# Point mutations in a minibinder designed against bacterial YjbR

The starting design was a 75-residue minibinder that laid its first two helices against a surface of the bacterial protein YjbR formed mainly by β-strands. All structures and effects on binding described here were computed rather than measured.

Target sequence: MAVDSGEFFRTLGTLPGVERAEGGHYSSFGVRGKRFGYYWPQTQTVGLKQTLSEQLALVAERPEVFEEQFTAGGFGWVVVRLAGVEADELAELVYEAWRLSAPEDLVAETPDPARKPRRSSAKRR

Starting binder sequence: QELDEGSIEEVVLFLEQALAQENEIRREQLLFMAEDIIERAKQRNPRVYERIKYAVLEVAKEDKDIYERIERKVQ

Modelled complex:
């Protein structure tokens, strides 16, 4: 089973400084006043800040999972279908969105989920 | 009275991208974000709201369905 919104919120809970605000049809998430994410319950999708090049790459590689939402401020926002991603992939995407907005002091104290200890990165067992 | 040039720029951005969006679901999401800004300005900042109202109606003129929707929102 692919991930659901619970996995998205658990991932957000590992990141310092996340601020949630409610819109009429979505939730938004920021860090130190900079928005990096959205949650869309009606479609079970999230919107995540990415670099412009990564937005294009994600959409080109897996358009059934990733879709352009908008561009702003030199960044590209990607809609992610939660049913189409794995938990580790979602965690990396959320971390990157947060990192692109977070101040350097918070980034320095926050482990990158893609840089797991080598023993946890799966030697086949 | 608070000056909120960023809110005016943001609502215009969302409407402009909604006008260009071919995907109906993504267009609706952009419109929801724009309407949220409009509603917050209406409730919190009458001076910024009057500027937002003018800007959104000018941008929305390019699409009859979006214009009617935005017109109802700013009523």

The interface centred on target Phe70, which was surrounded by binder Phe14 and Gln17 from helix 1 and Leu30 and Met33 from helix 2. Binder Gln29, Phe32 and Met33 covered a second aromatic residue, target Trp40. Among the polar contacts, binder Glu10 and Arg26 formed salt bridges with target Arg35 and Glu67, respectively, and binder Asn23 and Asp36 made hydrogen bonds to target Glu67 and Tyr26. Each variant was made from, and compared with, the working design, meaning the best design up to that point.

1. Phenylalanine in place of binder Gln17 was predicted to impair binding severely. The glutamine, in helix 1, had rested against target Phe70 and formed a hydrogen bond to the backbone of target Thr71. The variant could not be placed reliably on the target. A phenyl ring cannot make that bond, and it may also have been too bulky for a site so near the target backbone.

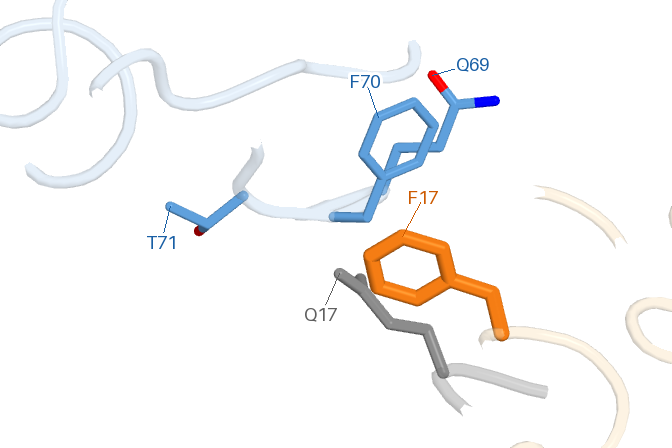
Phenylalanine (orange) in place of binder Gln17 (gray) is shown with target Gln69, Phe70 and Thr71 (blue). Each close-up shows one of several predicted models, with close polar atoms joined by dashes; the description keeps to bonds found in a majority of the models.

2. The variant with isoleucine in place of binder Gln29 lost much of its predicted affinity. From helix 2, the glutamine had lain against target Trp40 while its amide formed a hydrogen bond with target Gln69. No dependable binding geometry emerged for the variant. Isoleucine is nonpolar and branches close to the backbone, so either its chemistry or its shape could have been responsible.

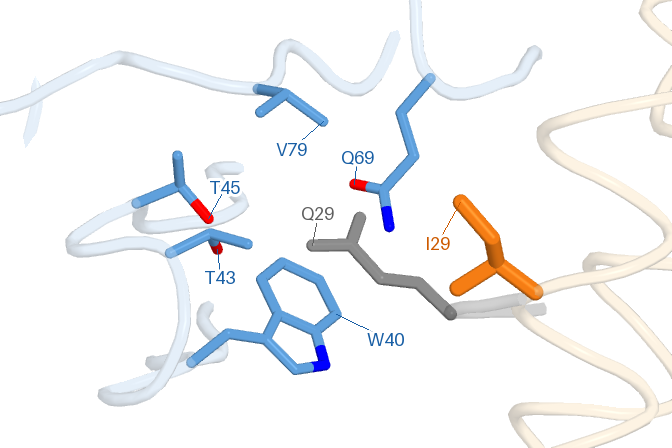
Isoleucine in place of binder Gln29 is shown with target Trp40, Thr43, Thr45, Gln69 and Val79.

3. With asparagine in place of binder Arg26, the computed affinity came out behind that of the working design. The arginine, early in helix 2, had paired with target Glu67 and leaned on target Val79, although it also lay near the like charge of target Arg81. Asparagine only grazed target Glu67, Glu68 and Val79. The salt bridge and the long reach of arginine apparently outweighed any repulsion.

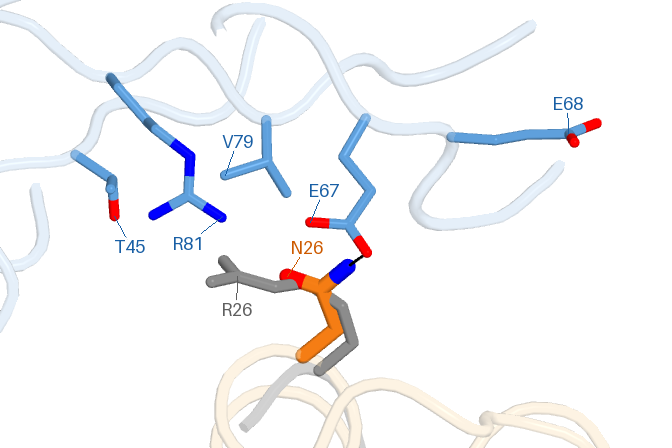
Asparagine in place of binder Arg26 is shown with target Glu67, Glu68, Val79 and Arg81.

4. The binder was modified with histidine in place of Leu30, and its predicted affinity fell steeply. This helix 2 leucine had supplied a nonpolar surface to target Phe70, and with histidine the binder's position became uncertain. The flat, polar imidazole was probably a poor substitute for an aliphatic side chain against the phenyl ring.

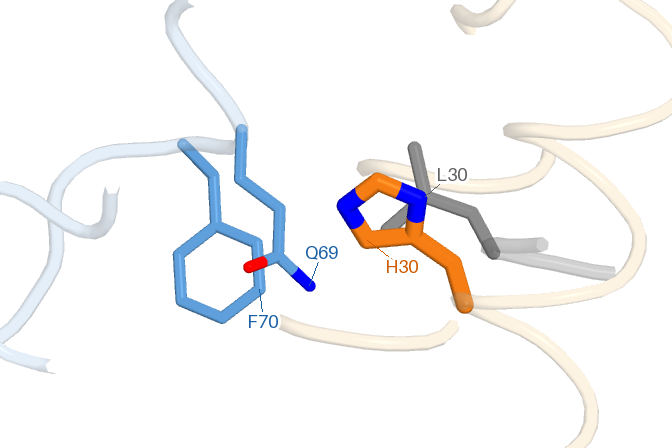
Histidine in place of binder Leu30 is shown with target Gln69 and Phe70.

5. Given proline in place of Leu30, the binder was expected to bind the target far less readily. No trustworthy model of the complex was obtained. Proline lacks the reach that had brought leucine to target Phe70, and it has no backbone amide hydrogen to donate within a helix. It may therefore have distorted helix 2, which carried much of the interface.

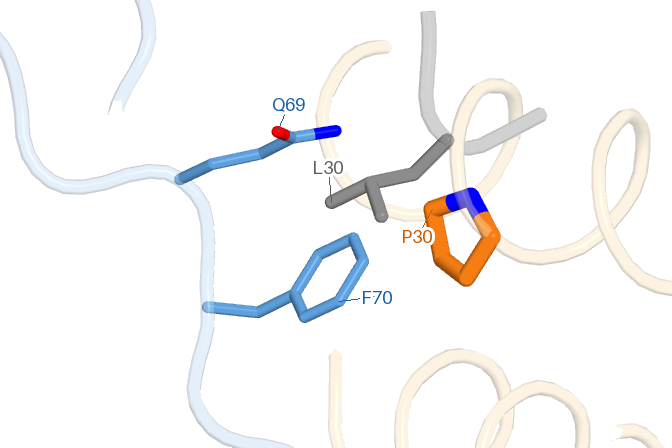
Proline in place of binder Leu30 is shown with target Gln69 and Phe70.

6. Tyrosine in place of binder Leu13 was classed by the prediction as strongly affinity-lowering. The leucine, in helix 1, had only brushed target Thr71 and Ala72, yet the variant had no well-defined placement. Losing such light contacts would hardly explain the result, which suggested that the larger ring was itself difficult to accommodate.

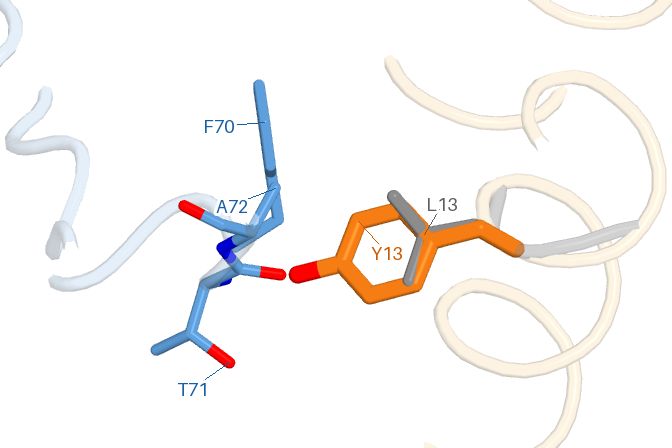
Tyrosine in place of binder Leu13 is overlaid on the working design's pose, beside target Phe70, Thr71 and Ala72.

7. Methionine in place of binder Leu30 made no appreciable difference to predicted binding and was not kept. Like leucine, it lay against target Phe70, but the binder shifted. Binder Phe32 reached target Tyr26, binder Met33 reached target Trp77, and binder Asp36 gained a hydrogen bond to target Ser28. In exchange, binder Glu10 lost its salt bridge, Gln17 its hydrogen bond and Arg26 its contact with target Val79. A flexible nonpolar chain thus seemed acceptable here, with gains and losses roughly cancelling.

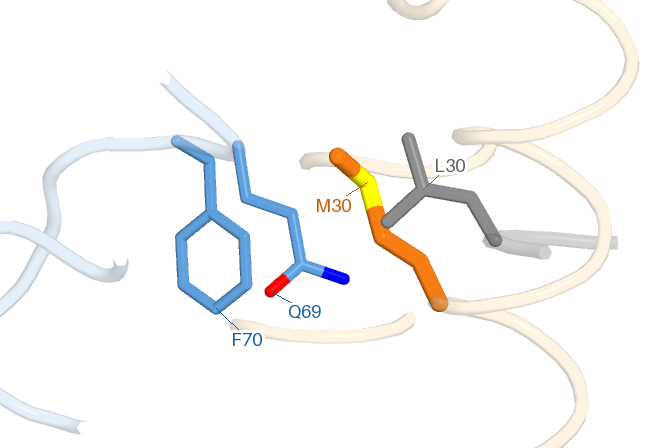
Methionine in place of binder Leu30 is shown with target Gln69 and Phe70.

8. The variant with leucine in place of binder Gln29 suffered a large loss of computed affinity. As with isoleucine, the complex could not be modelled with confidence. Because two differently branched nonpolar residues fared alike, the site beside target Trp40 and Gln69 appeared to prefer the slender stem and polar tip of glutamine.

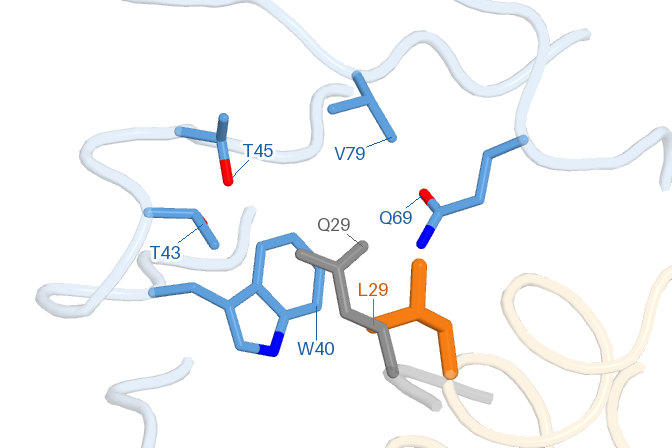
Leucine in place of binder Gln29 is shown with target Trp40, Thr43, Thr45, Gln69 and Val79.

9. With valine in place of binder Gln17, predicted affinity came out about even with the working design, which was left unchanged. Valine maintained the contact with target Phe70 without the hydrogen bond to target Thr71, and binder Leu13 now also met that ring. The hydrogen bond from binder Gln29 to target Gln69 disappeared too. Neither bond seemed indispensable in this variant, perhaps because the added packing compensated.

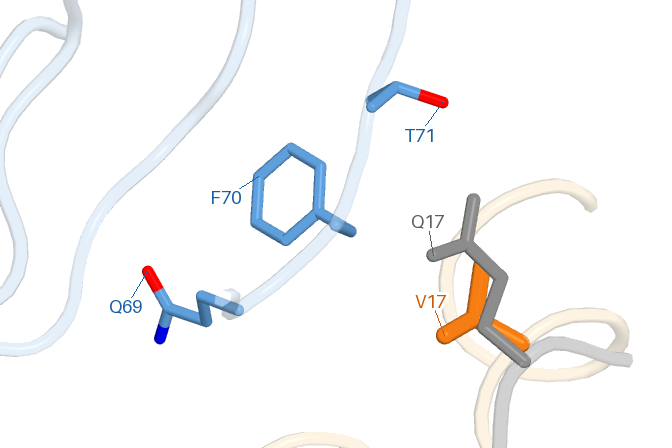
Valine in place of binder Gln17 is shown with target Gln69, Phe70 and Thr71.

10. When the binder received glutamine in place of Leu30, its modelled affinity dropped sharply. Where leucine had covered target Phe70, no reliable arrangement was now found. Glutamine resembles the tolerated methionine in length and flexibility, so its polarity was the likelier cause, in agreement with the histidine result.

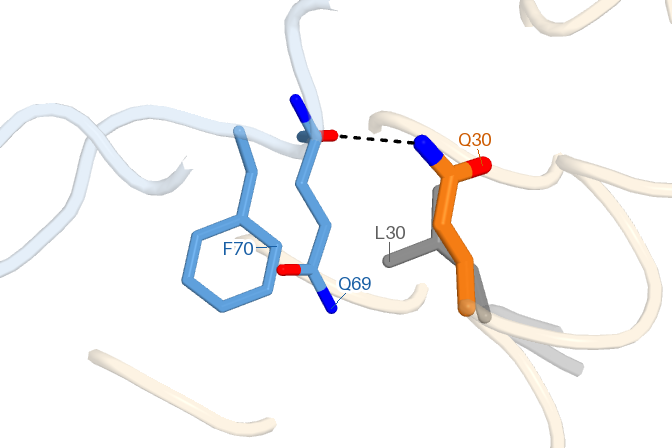
Glutamine in place of binder Leu30 is shown with target Gln69 and Phe70.

11. Carrying isoleucine in place of Leu30, the binder was predicted to bind less readily. Isoleucine still touched target Phe70, so the contacts did not account for the decline. Its branch at the β-carbon may have suited the helix or the ring less well than the shapes of leucine and methionine.

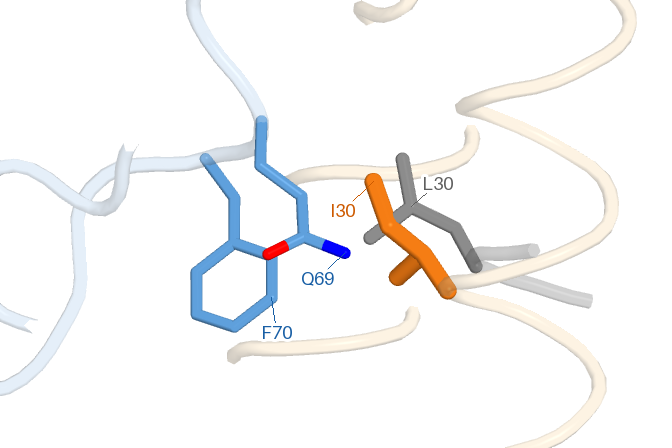
Isoleucine in place of binder Leu30 is shown with target Gln69 and Phe70.

12. Tyrosine in place of binder Glu10 was computed to be affinity-preserving and was not adopted. This helix 1 position exchanged a salt bridge with target Arg35 for packing against target Ala72. Either the new contact made up for the old one, or the salt bridge had contributed little, as is common for ion pairs exposed to water.

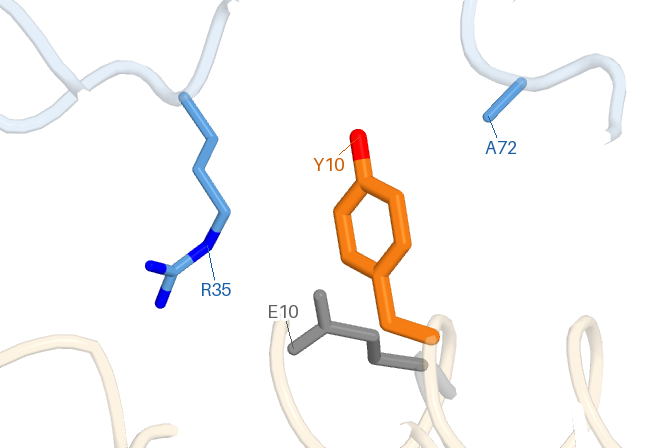
Tyrosine in place of binder Glu10 is shown with target Arg35 and Ala72.

13. Tyrosine in place of binder Phe32 gave a predicted improvement in binding, and this variant became the working design. The helix 2 ring lay against target His25 and Trp40 both before and after the mutation, so the contacts offered no clear explanation. The added hydroxyl may have suited the partly polar surroundings while leaving the aromatic packing intact, although it made no evident hydrogen bond to the target.

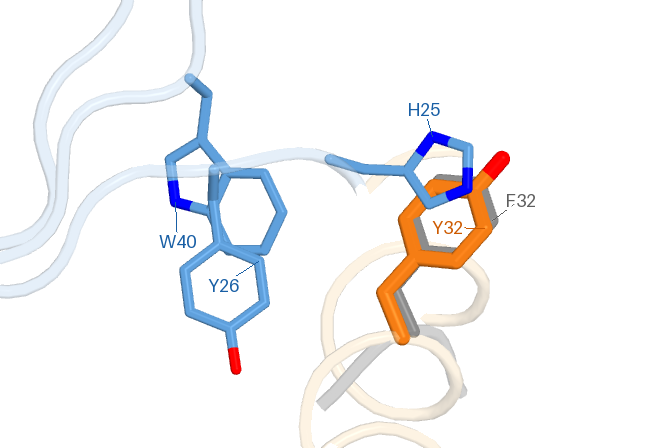
Tyrosine in place of binder Phe32 is shown with target His25, Tyr26 and Trp40.

14. The variant with tyrosine in place of binder Leu13, now made alongside Tyr32, lost a great deal of predicted affinity. In the working design, the leucine sat against target Phe70 and Ala72. Tyrosine kept both contacts and formed a hydrogen bond to the backbone of target Thr71, while binder Gln17 lost its own bond to that residue. The ring may have crowded its neighbour, which would fit the poor result of the same mutation in variant 6.

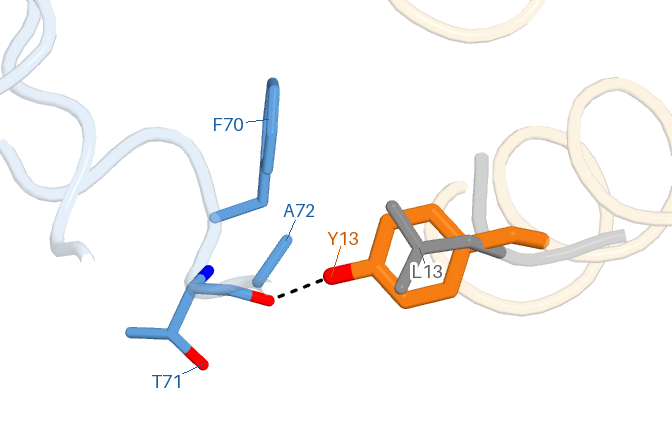
Tyrosine in place of binder Leu13 is shown with target Phe70, Thr71 and Ala72.

15. With serine in place of binder Asp36, the computed affinity finished far behind that of the working design. The aspartate, in helix 2, had both touched target Tyr26 and formed a hydrogen bond with it. The serine variant could not be positioned with any certainty. Serine is shorter and uncharged, and it probably could not replace a carboxylate as a partner for the tyrosine hydroxyl.

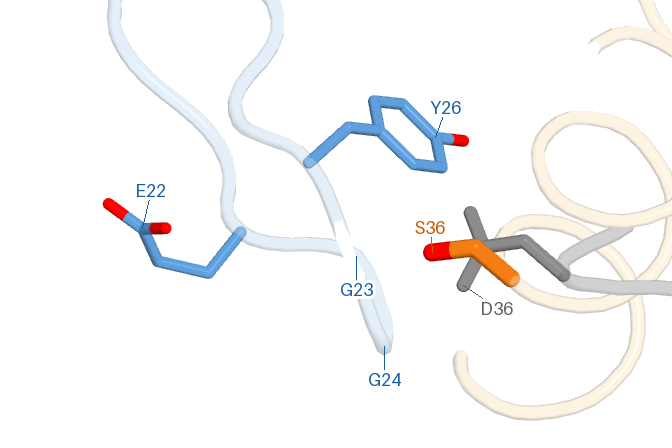
Serine in place of binder Asp36 is shown with target Glu22, Gly23, Gly24 and Tyr26.

16. The binder was altered with arginine in place of Leu13, and its predicted affinity fell. Leucine had contacted target Phe70 and Ala72, whereas arginine only skimmed Ala72. Elsewhere, binder Met33 traded target Tyr26 for Trp77, binder Asp36 gained hydrogen bonds to target Ser28 and Tyr38, and binder Asn23 lost its bond to target Glu67. The gains apparently did not repay the losses, among them the nonpolar cover on target Phe70.

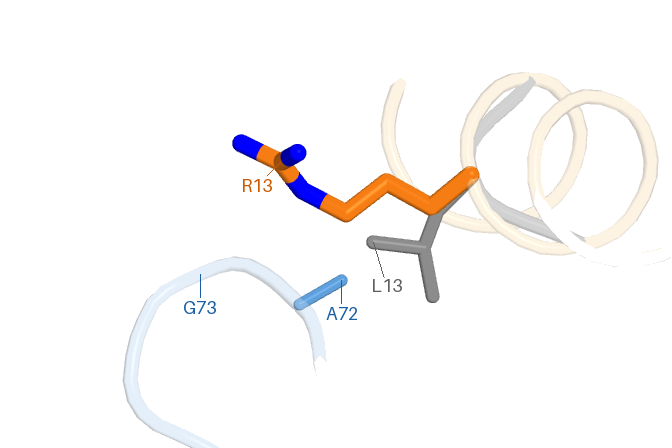
Arginine in place of binder Leu13 is shown with target Ala72 and Gly73, with the earlier binder overlaid on the new pose.

17. Bearing tyrosine in place of Met33, the binder was expected to engage the target much less readily. The methionine had extended from helix 2 into an aromatic cluster of target Tyr26, Tyr38, Trp40 and Phe70. Tyrosine gave up target Tyr26, reached Trp77 and formed a hydrogen bond with Gln69. The binder shifted, bringing its Arg26 against target Gln69 and breaking the bond between its Asn23 and target Glu67. Despite the new contacts, a rigid ring probably fitted the cluster less well than pliable methionine.

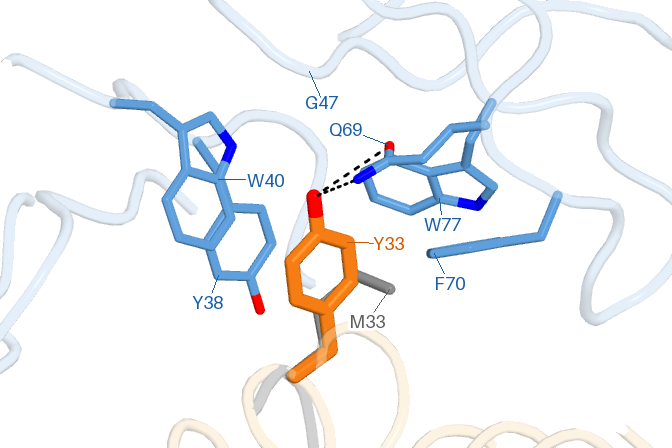
Tyrosine in place of binder Met33 is shown with target Tyr38, Trp40, Gln69, Phe70 and Trp77, with the earlier binder overlaid on the new pose.

18. Isoleucine in place of binder Gln17 was predicted to be markedly affinity-lowering. It stayed against target Phe70 but could not bond to the backbone of target Thr71. That loss alone was an incomplete explanation, since valine had been tolerated without the bond. The extra carbon of isoleucine may have mattered, or the background may have, because valine was tested before Tyr32 entered the binder.

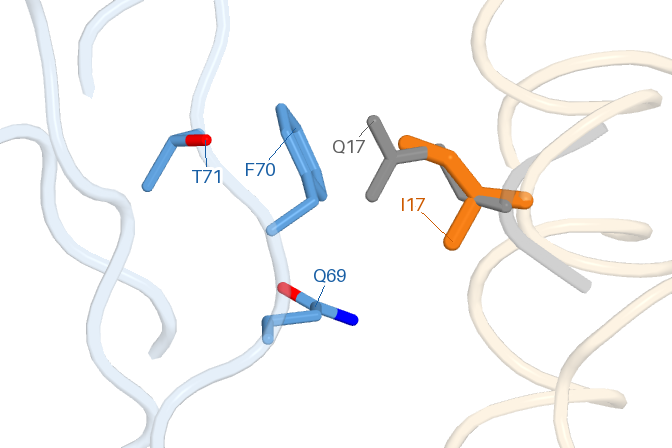
Isoleucine in place of binder Gln17 is shown with target Gln69, Phe70 and Thr71.

19. Threonine in place of binder Phe14 was predicted to improve binding and was carried forward. The smaller helix 1 residue still met target Phe70, and the binder settled into a shifted position. New packing appeared between binder Glu10 and target Phe70, binder Ile25 and target Thr43, and binder Met33 and target Gln69. Binder Asn23 lost its hydrogen bond to target Glu67, and binder Met33 left target Tyr26. Removing the bulky ring may have allowed both helices to seat more favorably.

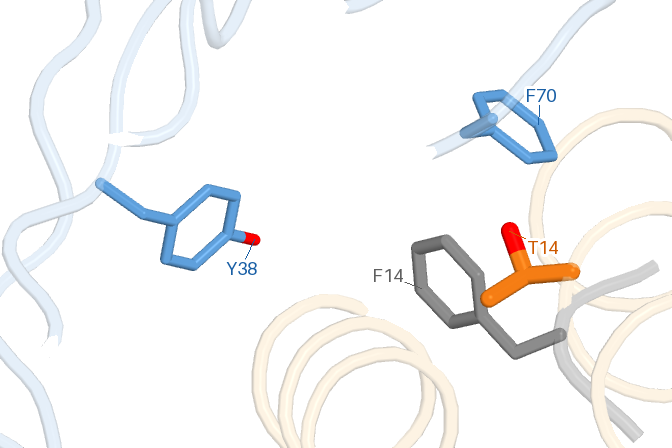
Threonine in place of binder Phe14 is shown with target Tyr38 and Phe70.

The best design overall was variant 19, which combined threonine in place of Phe14 with tyrosine in place of Phe32. Its predicted binding was far better than that of the starting design, and its interface was modelled with confidence.

Final binder sequence: QELDEGSIEEVVLTLEQALAQENEIRREQLLYMAEDIIERAKQRNPRVYERIKYAVLEVAKEDKDIYERIERKVQ

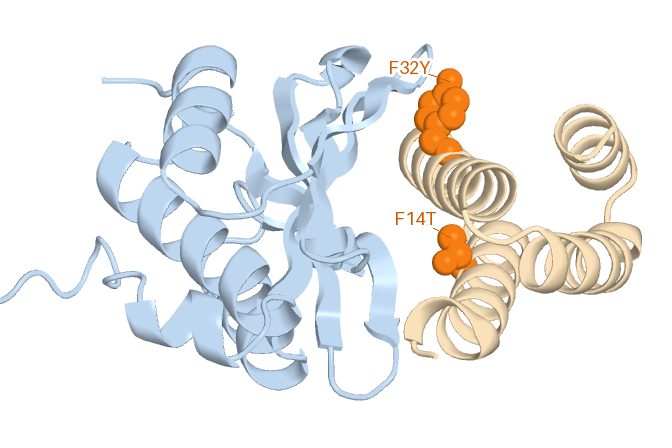
The final complex is shown with the target in pale blue, the binder in pale orange, and binder Thr14 and Tyr32 as orange spheres.

Taken together, the predictions favored a binder that enclosed target Phe70 with side chains of modest size, here Glu10, Leu13, Thr14, Gln17, Leu30 and Met33. Threonine was preferred to phenylalanine at binder position 14, and the aromatic residues tried at positions 13, 17 and 33 were strongly disfavored. Position 13 also did worse with arginine, and position 17 tolerated valine but, in a later background, not isoleucine. Position 30 called for leucine or methionine, with isoleucine poorer and polar residues or proline much poorer. Position 10 accepted either glutamate or tyrosine.

Along helix 2, the predictions favored a flexible Met33 among target Tyr38, Trp40, Phe70 and Trp77, and an aromatic Tyr32 against target His25, Tyr26 and Trp40. They also favored keeping the polar residues around this core: binder Arg26 paired with target Glu67, binder Gln29 beside target Trp40 and Gln69, and binder Asp36 bonded to target Tyr26, Ser28 and Tyr38. The changes to avoid there, on the computed evidence, were shortening binder Arg26 or Asp36 to a neutral residue and replacing Gln29 with a branched nonpolar one.